Q: The target is a transposase IS200-like domain-containing protein from the Parcubacteria group, possibly a single domain of it: MYEKFKNKFRIQTSRLQNYDYSQNGMYFVTICTKNREEFFGEIVDGKMIFNEIGKIVKEEWSQTPIIRQDIILDEWTIMPNHLHGIIEIKNELTRDDILTCRDALQCVSTDVNQYKNKFGPQRNNLSSIIRGFKGATTKRCHMCNLNFTWQSRFYDHVIRNNKSLNKIREYIQTNPEAWERDRNNLENLWI

The starting design is a 65-residue minibinder: QLLFPAPLGKDAKQLKKNFRDSVFILLTYLNIFGKDDREYIVKEFLEIAKDKPELRRKFEKLAAR

Structure prediction before any mutation:
Amino acid sequence: MYEKFKNKFRIQTSRLQNYDYSQNGMYFVTICTKNREEFFGEIVDGKMIFNEIGKIVKEEWSQTPIIRQDIILDEWTIMPNHLHGIIEIKNELTRDDILTCRDALQCVSTDVNQYKNKFGPQRNNLSSIIRGFKGATTKRCHMCNLNFTWQSRFYDHVIRNNKSLNKIREYIQTNPEAWERDRNNLENLWI
Amino acid sequence: QLLFPAPLGKDAKQLKKNFRDSVFILLTYLNIFGKDDREYIVKEFLEIAKDKPELRRKFEKLAAR
């Protein structure tokens, strides 16, 4: 009689807790400047013209896949007061961690420390990627005596299928050209 | 999934800031997904803002356009 009630609670969450499969995948991120101030430059004839802060942001964003293994930048754009990007996280260590954990389980009673020494870099997660980017950007701006501040946090959306991915790609690609329409929408909020 | 900006806060300056940030991301998502997923997007924003009646009402007006 009790077995069904125990089994219902026992199985529900263990797989998700052991593996953070939500960390691997494709993410649409939006990262805004404090108060939407146009720190990065301006749009002229549908094209983004970067100032010094904007160039630093572009450089630091582009360095992300060089600094961190197992990430890929898909489409991205930098607008005067925000950044849109698609990040793919592909932690290869997740598969190797499984195989290493299984081998260590068979041998773990004796040689766990040797397997720890063979682990590669820390696993990527979206929050650490974005915080690292925001921090490096802010540090460089301040070292150059450029006054710049991010909005706290960021917005993310997990991309679950190719239709959504392609819609987001198209939006990112056309955002500079549609900038005047975005301003018109924000002007409607003025009321 | 983090669709909603920082808590709206109590003072008028923070409330205006959080409202503007929320509207920006709402309109961004409506521009990307609007016709196919409009009701879902609006529903998620209204649920997040359920304790903020002024914000929820303004989301409803913006989403209706």
């Amino acid at each position: 009689m009790y077995e069904k009630f125990k089994n219902k609670f026992r199985i529900q969450t263990s797989r998700l807790q052991n593996y953070d499969y939500s960390q691997n995948g494709m993410y649409f991120v939006t990262i805004c400047t404090k108060n939407r101030e146009e720190f990065f430059g301006e749009i002229v004839d549908g094209k983004m013209i970067f100032n010094e802060i904007g160039k630093i942001v572009k450089e630091e964003w582009s360095q992300t896949p060089i600094i961190r293994q197992d990430i890929i930048l898909d489409e991205w754009t930098i607008m005067p007061n925000h950044l849109h990007g698609i990040i793919e996280i592909k932690n290869e260590l997740t598969r190797d961690d499984i195989l290493t954990c299984r081998d260590a389980l068979q041998c773990v009673s004796t040689d766990v420390n040797q397997y720890k020494n063979k682990f590669g870099p820390q696993r990527n997660n979206l929050s650490s990627i974005i915080r690292g980017f925001k921090g490096a950007t802010t540090k460089r701006c301040h070292m150059c005596n450029l006054n710049f501040t991010w909005q706290s946090r960021f917005y993310d959306h997990v991309i679950r299928n190719n239709k959504s991915l392609n819609k987001i790609r198209e939006y990112i690609q056309t955002n500079p050209e549609a900038w005047e329409r975005d301003r018109n929408n924000l002007e409607n909020l003025w009321i | 999934q983090l669709l909603f900006p920082a808590p709206l806060g109590k003072d008028a300056k923070q409330l205006k800031k959080n409202f503007r940030d929320s509207v920006f991301i709402l309109l961004t998502y409506l521009n990307i997904f609007g016709k196919d997923d409009r009701e879902y997007i609006v529903k998620e924003f209204l649920e997040i803002a359920k304790d903020k009646p002024e914000l929820r009402r303004k989301f409803e007006k913006l989403a209706a356009r």

How does it sit on the target?

A: Mainly through helix 2. Binder Phe24 and Ile25 lie around target Thr30, while binder Thr28, Tyr29, Ile32 and Phe33 cover a patch that includes target Phe28, Ile168 and Tyr171. Binder Asp21 and Asp36 add salt bridges. All structures here, and all gains, losses and neutral effects, are computed estimates rather than measurements.

Q: What's the binding outcome of p.Arg65Gln?

A: A predicted reduction. The binder's terminal arginine has no stable target contact, and the mutant cannot be placed reliably, so contacts don't explain the loss.

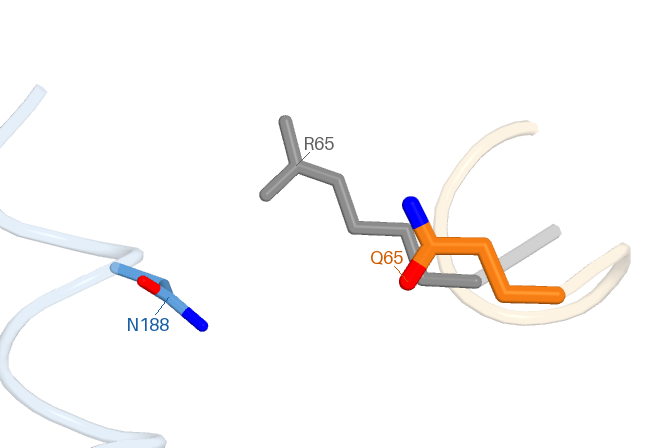
The p.Arg65Gln mutant is overlaid on the parent pose, with the old side chain gray, the new one orange and target Asn188 blue. Each close-up shows one of several predicted models, with close polar atoms joined by dashes; the text follows the consensus of the predictions, so the two can differ.

Q: Should p.Ile25Glu be avoided?

A: Yes, predicted binding drops sharply. Binder Ile25 rests against target Thr30 and Tyr155, and the mutant has no dependable pose. Burying a charge in place of a hydrocarbon is probably costly.

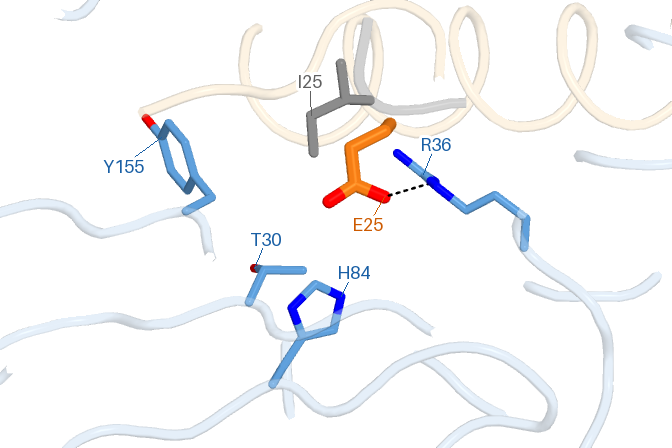
The p.Ile25Glu site is shown with target Thr30, Arg36, His84 and Tyr155.

Q: After p.Phe4Leu and p.Ile25Ala, does the binder bind more or less avidly?

A: Less avidly, the predictions suggest, and its placement becomes uncertain. Binder Phe4, in a loop, has no lasting contact, whereas alanine at 25 would offer less surface to target Thr30 and Tyr155. That may be the cause, but the two effects aren't separated.

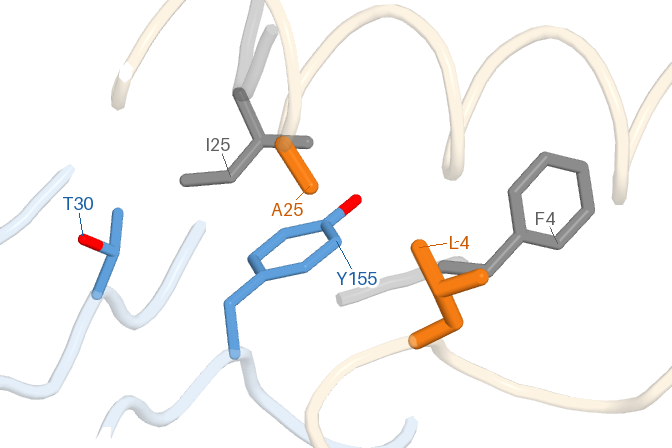
The mutant with p.Phe4Leu and p.Ile25Ala is shown with target Thr30 and Tyr155.

Q: Assume p.Leu2Pro is introduced. Is binding predicted to drop?

A: No, it's predicted to rise substantially, and this mutant becomes the parent sequence. Leu2, in the binder's opening loop, only grazes target Asp156, and proline holds no contact. The pose shifts, bringing binder Gln14 against target Arg153 and taking binder Leu62 off target Leu189. Proline restricts the backbone, so the benefit may come indirectly through loop shape.

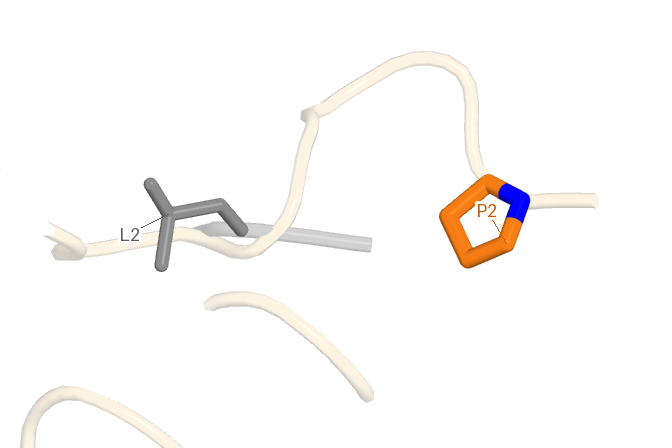
The p.Leu2Pro site is shown with the earlier binder overlaid on the new pose.

Q: What does p.Ile32Tyr do to binding?

A: It brings a large predicted reduction. On helix 2, binder Ile32 nestles among target Phe28, Lys167, Ile168 and Tyr171. No reliable pose emerges with tyrosine, whose ring and hydroxyl may be too bulky for that space.

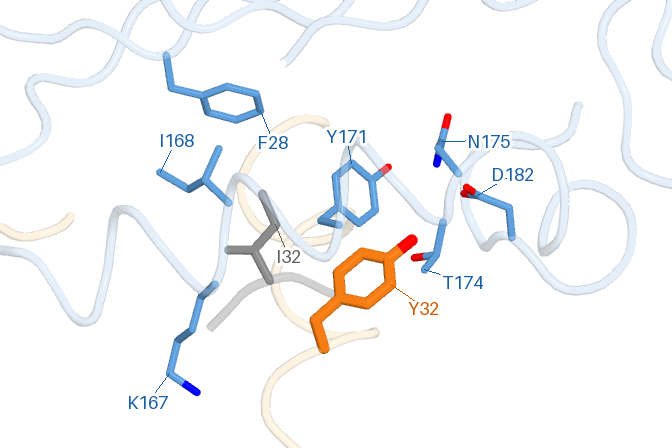
The p.Ile32Tyr mutant is overlaid on the parent pose, near target Phe28, Lys167, Ile168 and Tyr171.

Q: Should the pair p.Ile25Phe and p.Thr28Asn be avoided?

A: Yes, modelled binding falls steeply, leaving no clear pose. Phenylalanine could crowd target Thr30 and Tyr155, while asparagine lacks the methyl group that threonine can offer target Phe28 and Tyr171. Either or both could be responsible.

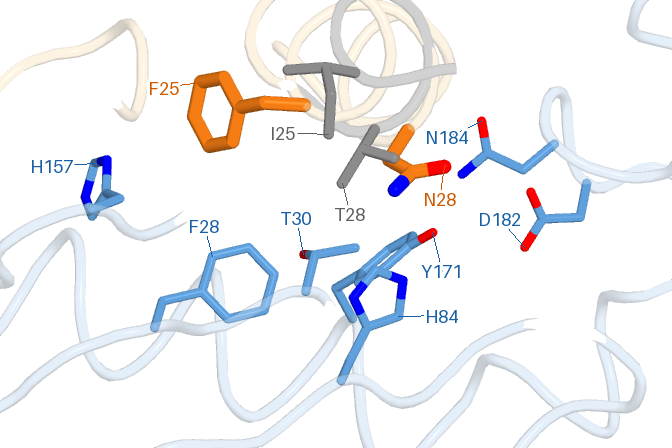
The p.Ile25Phe and p.Thr28Asn mutant is overlaid on the parent pose, near target Phe28, Thr30, His84 and Tyr171.

Q: After p.Asn18Tyr, is binding more or less avid?

A: Less avid, by prediction. Binder Asn18, in a loop, brushes target Gln151, while tyrosine finds no steady partner. The binder shifts, losing contacts that include its Asp36 salt bridge to target Lys167, and its Arg20 approaches the likewise positive target Arg36. That rearrangement may explain the decline.

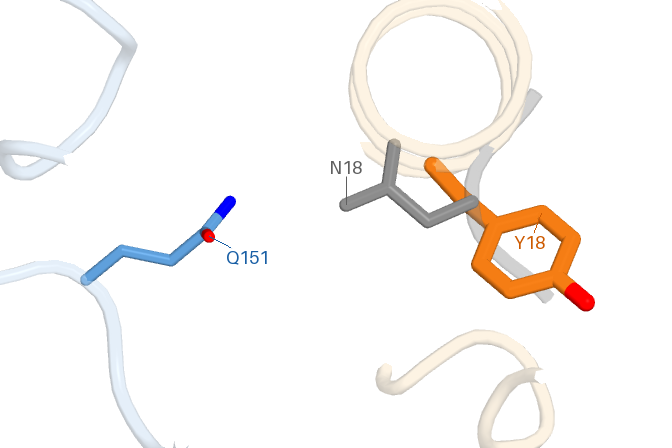
The p.Asn18Tyr site is shown with target Gln151.

Q: Assume p.Lys10Gly and p.Ile25Leu are introduced together. Is binding predicted to drop?

A: No, it's predicted to rise, and both join the parent sequence. Glycine removes a helix 1 salt bridge to target Asp156, and leucine keeps the packing against target Tyr155 but not Thr30. Meanwhile binder Leu8 and Asp11 engage target His157, and binder Gln14 hydrogen-bonds to the backbone of target Ser152. These gains may outweigh the losses, though neither mutation can be credited alone.

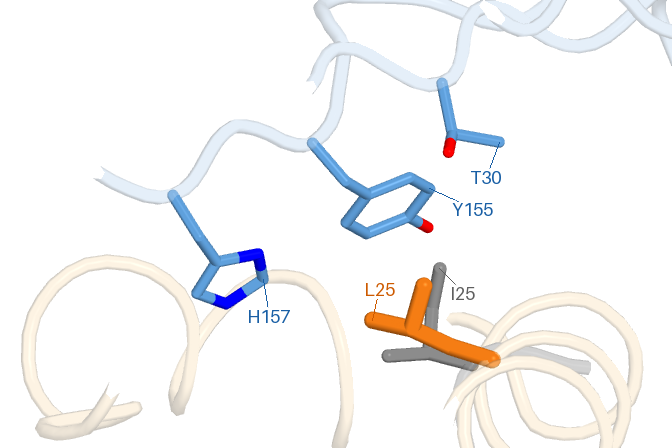
The p.Ile25Leu site is shown with target Thr30, Tyr155 and His157.

Q: What's the binding outcome of p.Asp11Gln?

A: A predicted improvement, which is carried forward. On helix 1, binder Asp11 lies against target Tyr155 and hydrogen-bonds to target His157, but sits near the negative target Asp156. Glutamine keeps the tyrosine contact and bonds to that aspartate's backbone instead. Replacing a repelling charge with a hydrogen-bond donor plausibly helps.

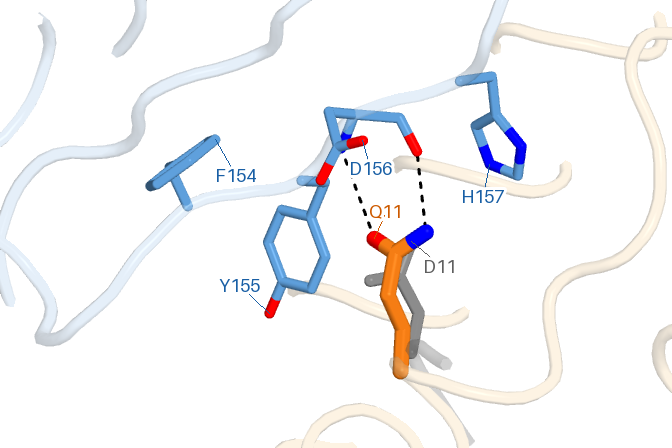
The p.Asp11Gln site is shown with target Phe154, Tyr155, Asp156 and His157.

Q: Should p.Arg65Glu be avoided?

A: Yes, computed binding drops greatly. In the current parent sequence, Arg65 hydrogen-bonds to the backbone of target Asn185. Glutamate, which cannot donate such a bond from its side chain, holds no contact. Binder Leu8 and Tyr29 also lose interactions with target His157, so the damage may extend beyond the terminus.

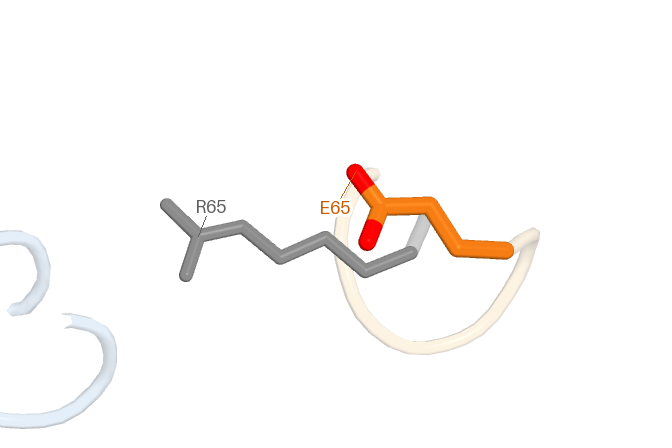
The p.Arg65Glu site is shown with the parent binder overlaid on the new pose.

Q: After p.Lys61Trp, does the binder hold on more or less avidly?

A: Less avidly, in the model. Lys61, on binder helix 3, leans on target Leu189, and tryptophan reaches target Asn188 as well. However, binder Phe24 leaves target Leu186, and binder Arg65 loses its hydrogen bond. The large ring seems to gain local contact at a cost elsewhere.

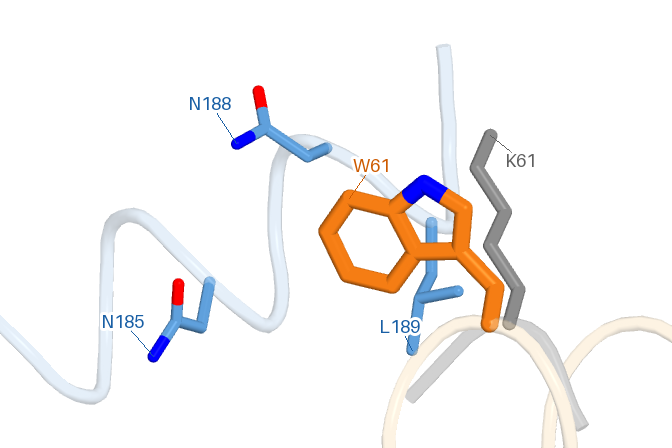
The p.Lys61Trp site is shown with target Asn185, Asn188 and Leu189.

Q: Suppose p.Arg20Glu is introduced. Is binding predicted to drop?

A: Yes, it's predicted to drop sharply. Both side chains lie against target Trp190 from helix 2, but glutamate may be repelled by nearby target Glu187. Neighbouring contacts also change: binder Asp21 gains a salt bridge to target Arg36 but leaves target Cys32, and replaces binder Asn18 in bonding to target Gln151.

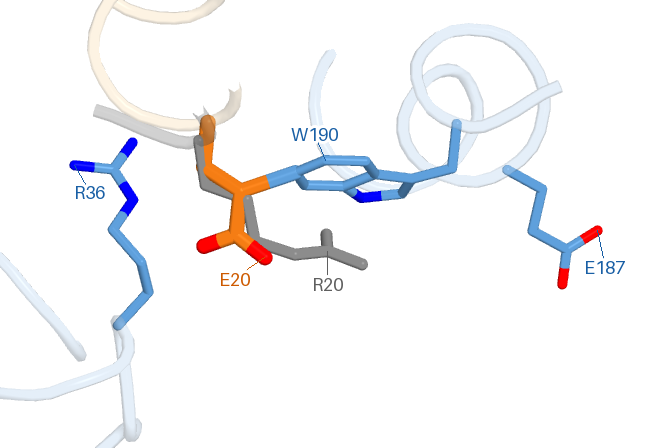
The p.Arg20Glu site is shown with target Arg36, Glu187 and Trp190.

Q: What's the outcome of p.Lys58Glu?

A: A large reduction in predicted binding. From helix 3, binder Lys58 hydrogen-bonds to the backbone of target Leu189 and rests on target Trp190. Glutamate loses both interactions and merely skims target Ile191, probably because it is shorter and lacks the donor group. Binder Leu3 also loses its hold on the target helix around Ser164.

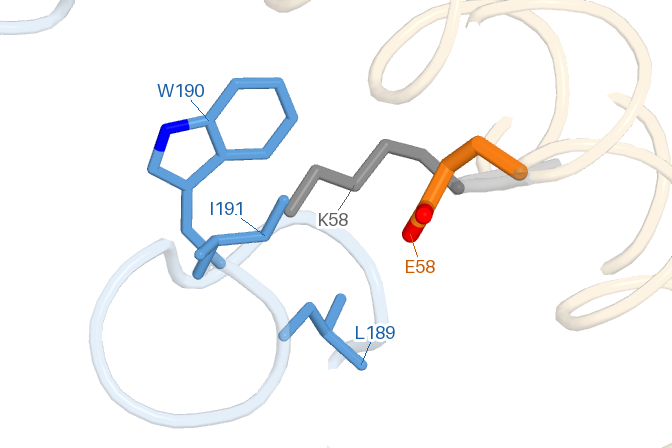
The p.Lys58Glu site is shown with target Leu189, Trp190 and Ile191.

Q: Should p.Phe19Ile with p.Arg65Met be avoided?

A: Not necessarily; the pair is predicted to be neutral, and the parent sequence stays as it is. On helix 2, isoleucine meets target Trp190 as phenylalanine does. At the terminus, methionine trades the hydrogen bond to target Asn185 for packing against it. Each may be an adequate substitute, or their effects may cancel.

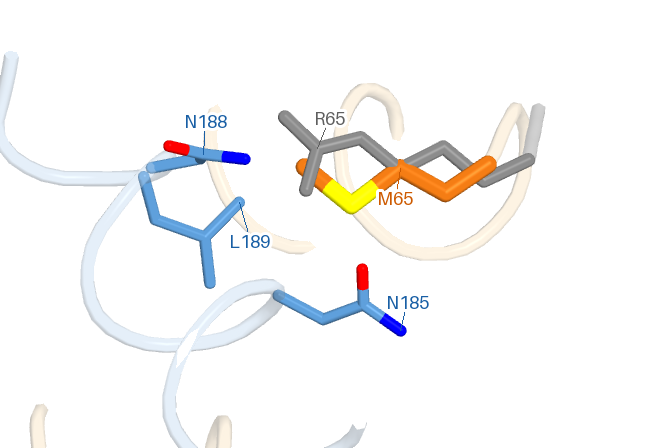
The p.Arg65Met site is shown with target Asn185, Asn188 and Leu189.

Q: After p.Lys58Arg, is binding more or less avid?

A: Much less avid, according to the prediction. Arginine keeps the charge and both contacts with target Leu189 and Trp190, so local contacts don't explain it. Elsewhere, binder Asp21 gains polar interactions while binder Leu8, Leu27 and Arg65 lose contacts. The broader arginine head may disturb how the binder sits.

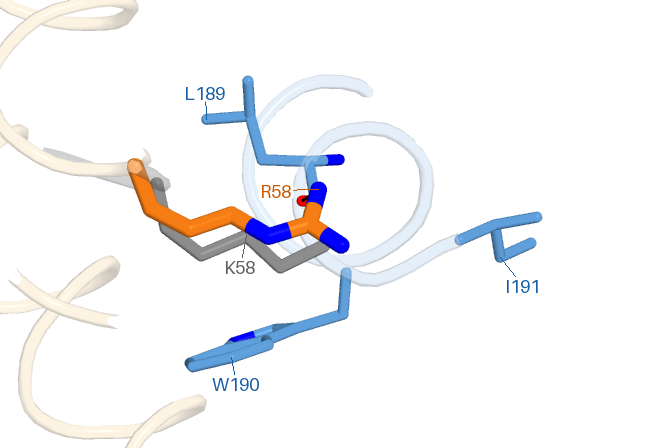
The p.Lys58Arg site is shown with target Leu189, Trp190 and Ile191.

Q: Assume p.Gln14Glu is introduced. Is binding predicted to drop?

A: Yes, a drop is predicted. On helix 1, binder Gln14 hydrogen-bonds to target Arg153 and lies against it and target Tyr155. Glutamate makes only glancing contact with them, despite the arginine's opposite charge. The site seems to prefer a neutral amide, which can donate hydrogen bonds as well as accept them.

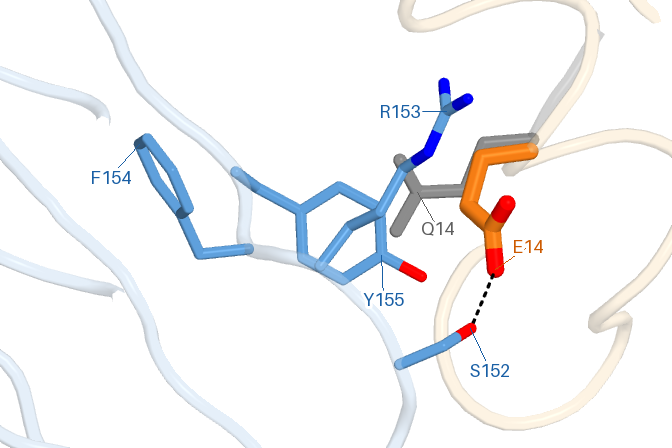
The p.Gln14Glu site is shown with target Ser152, Arg153, Phe154 and Tyr155.

Q: Which design comes out best overall?

A: The one carrying p.Leu2Pro, p.Lys10Gly, p.Asp11Gln and p.Ile25Leu. It is predicted to bind far better than the starting design, with a confidently modelled interface.

Its sequence is: QPLFPAPLGGQAKQLKKNFRDSVFLLLTYLNIFGKDDREYIVKEFLEIAKDKPELRRKFEKLAAR

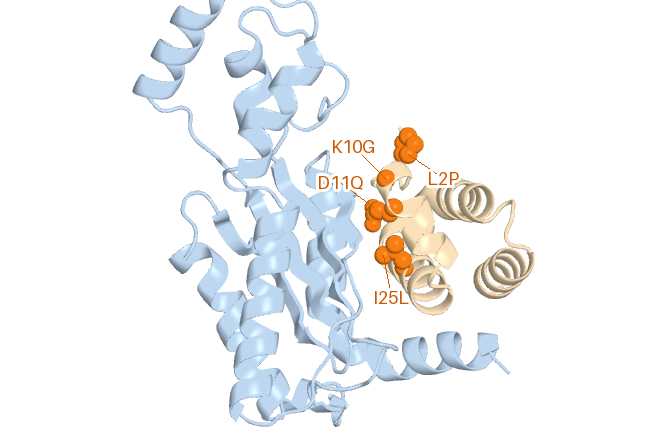
The final complex shows the target in pale blue and the binder in pale orange, with side chains that differ from the start as orange spheres.

Q: What does this target want from a binder?

A: The predictions favor a closely fitted, largely hydrophobic helix 2. Binder Phe24 sits among target Thr30, Cys32, His82 and His84, while binder Thr28 and Ile32 meet target Phe28 and Tyr171. Binder position 25 appears to suit a medium aliphatic side chain against target Tyr155.

Around that core, they favor proline at binder position 2 and neutral amides at 11 and 14, facing the target stretch from Arg153 to Asp156. Near target Leu189 and Trp190, they favor keeping binder Arg20, Lys58 and Lys61, with even arginine a poor replacement at 58.

They disfavor acidic side chains at binder positions 11, 14, 20, 25, 58 and 65, tyrosine at 18 or 32, and tryptophan at 61.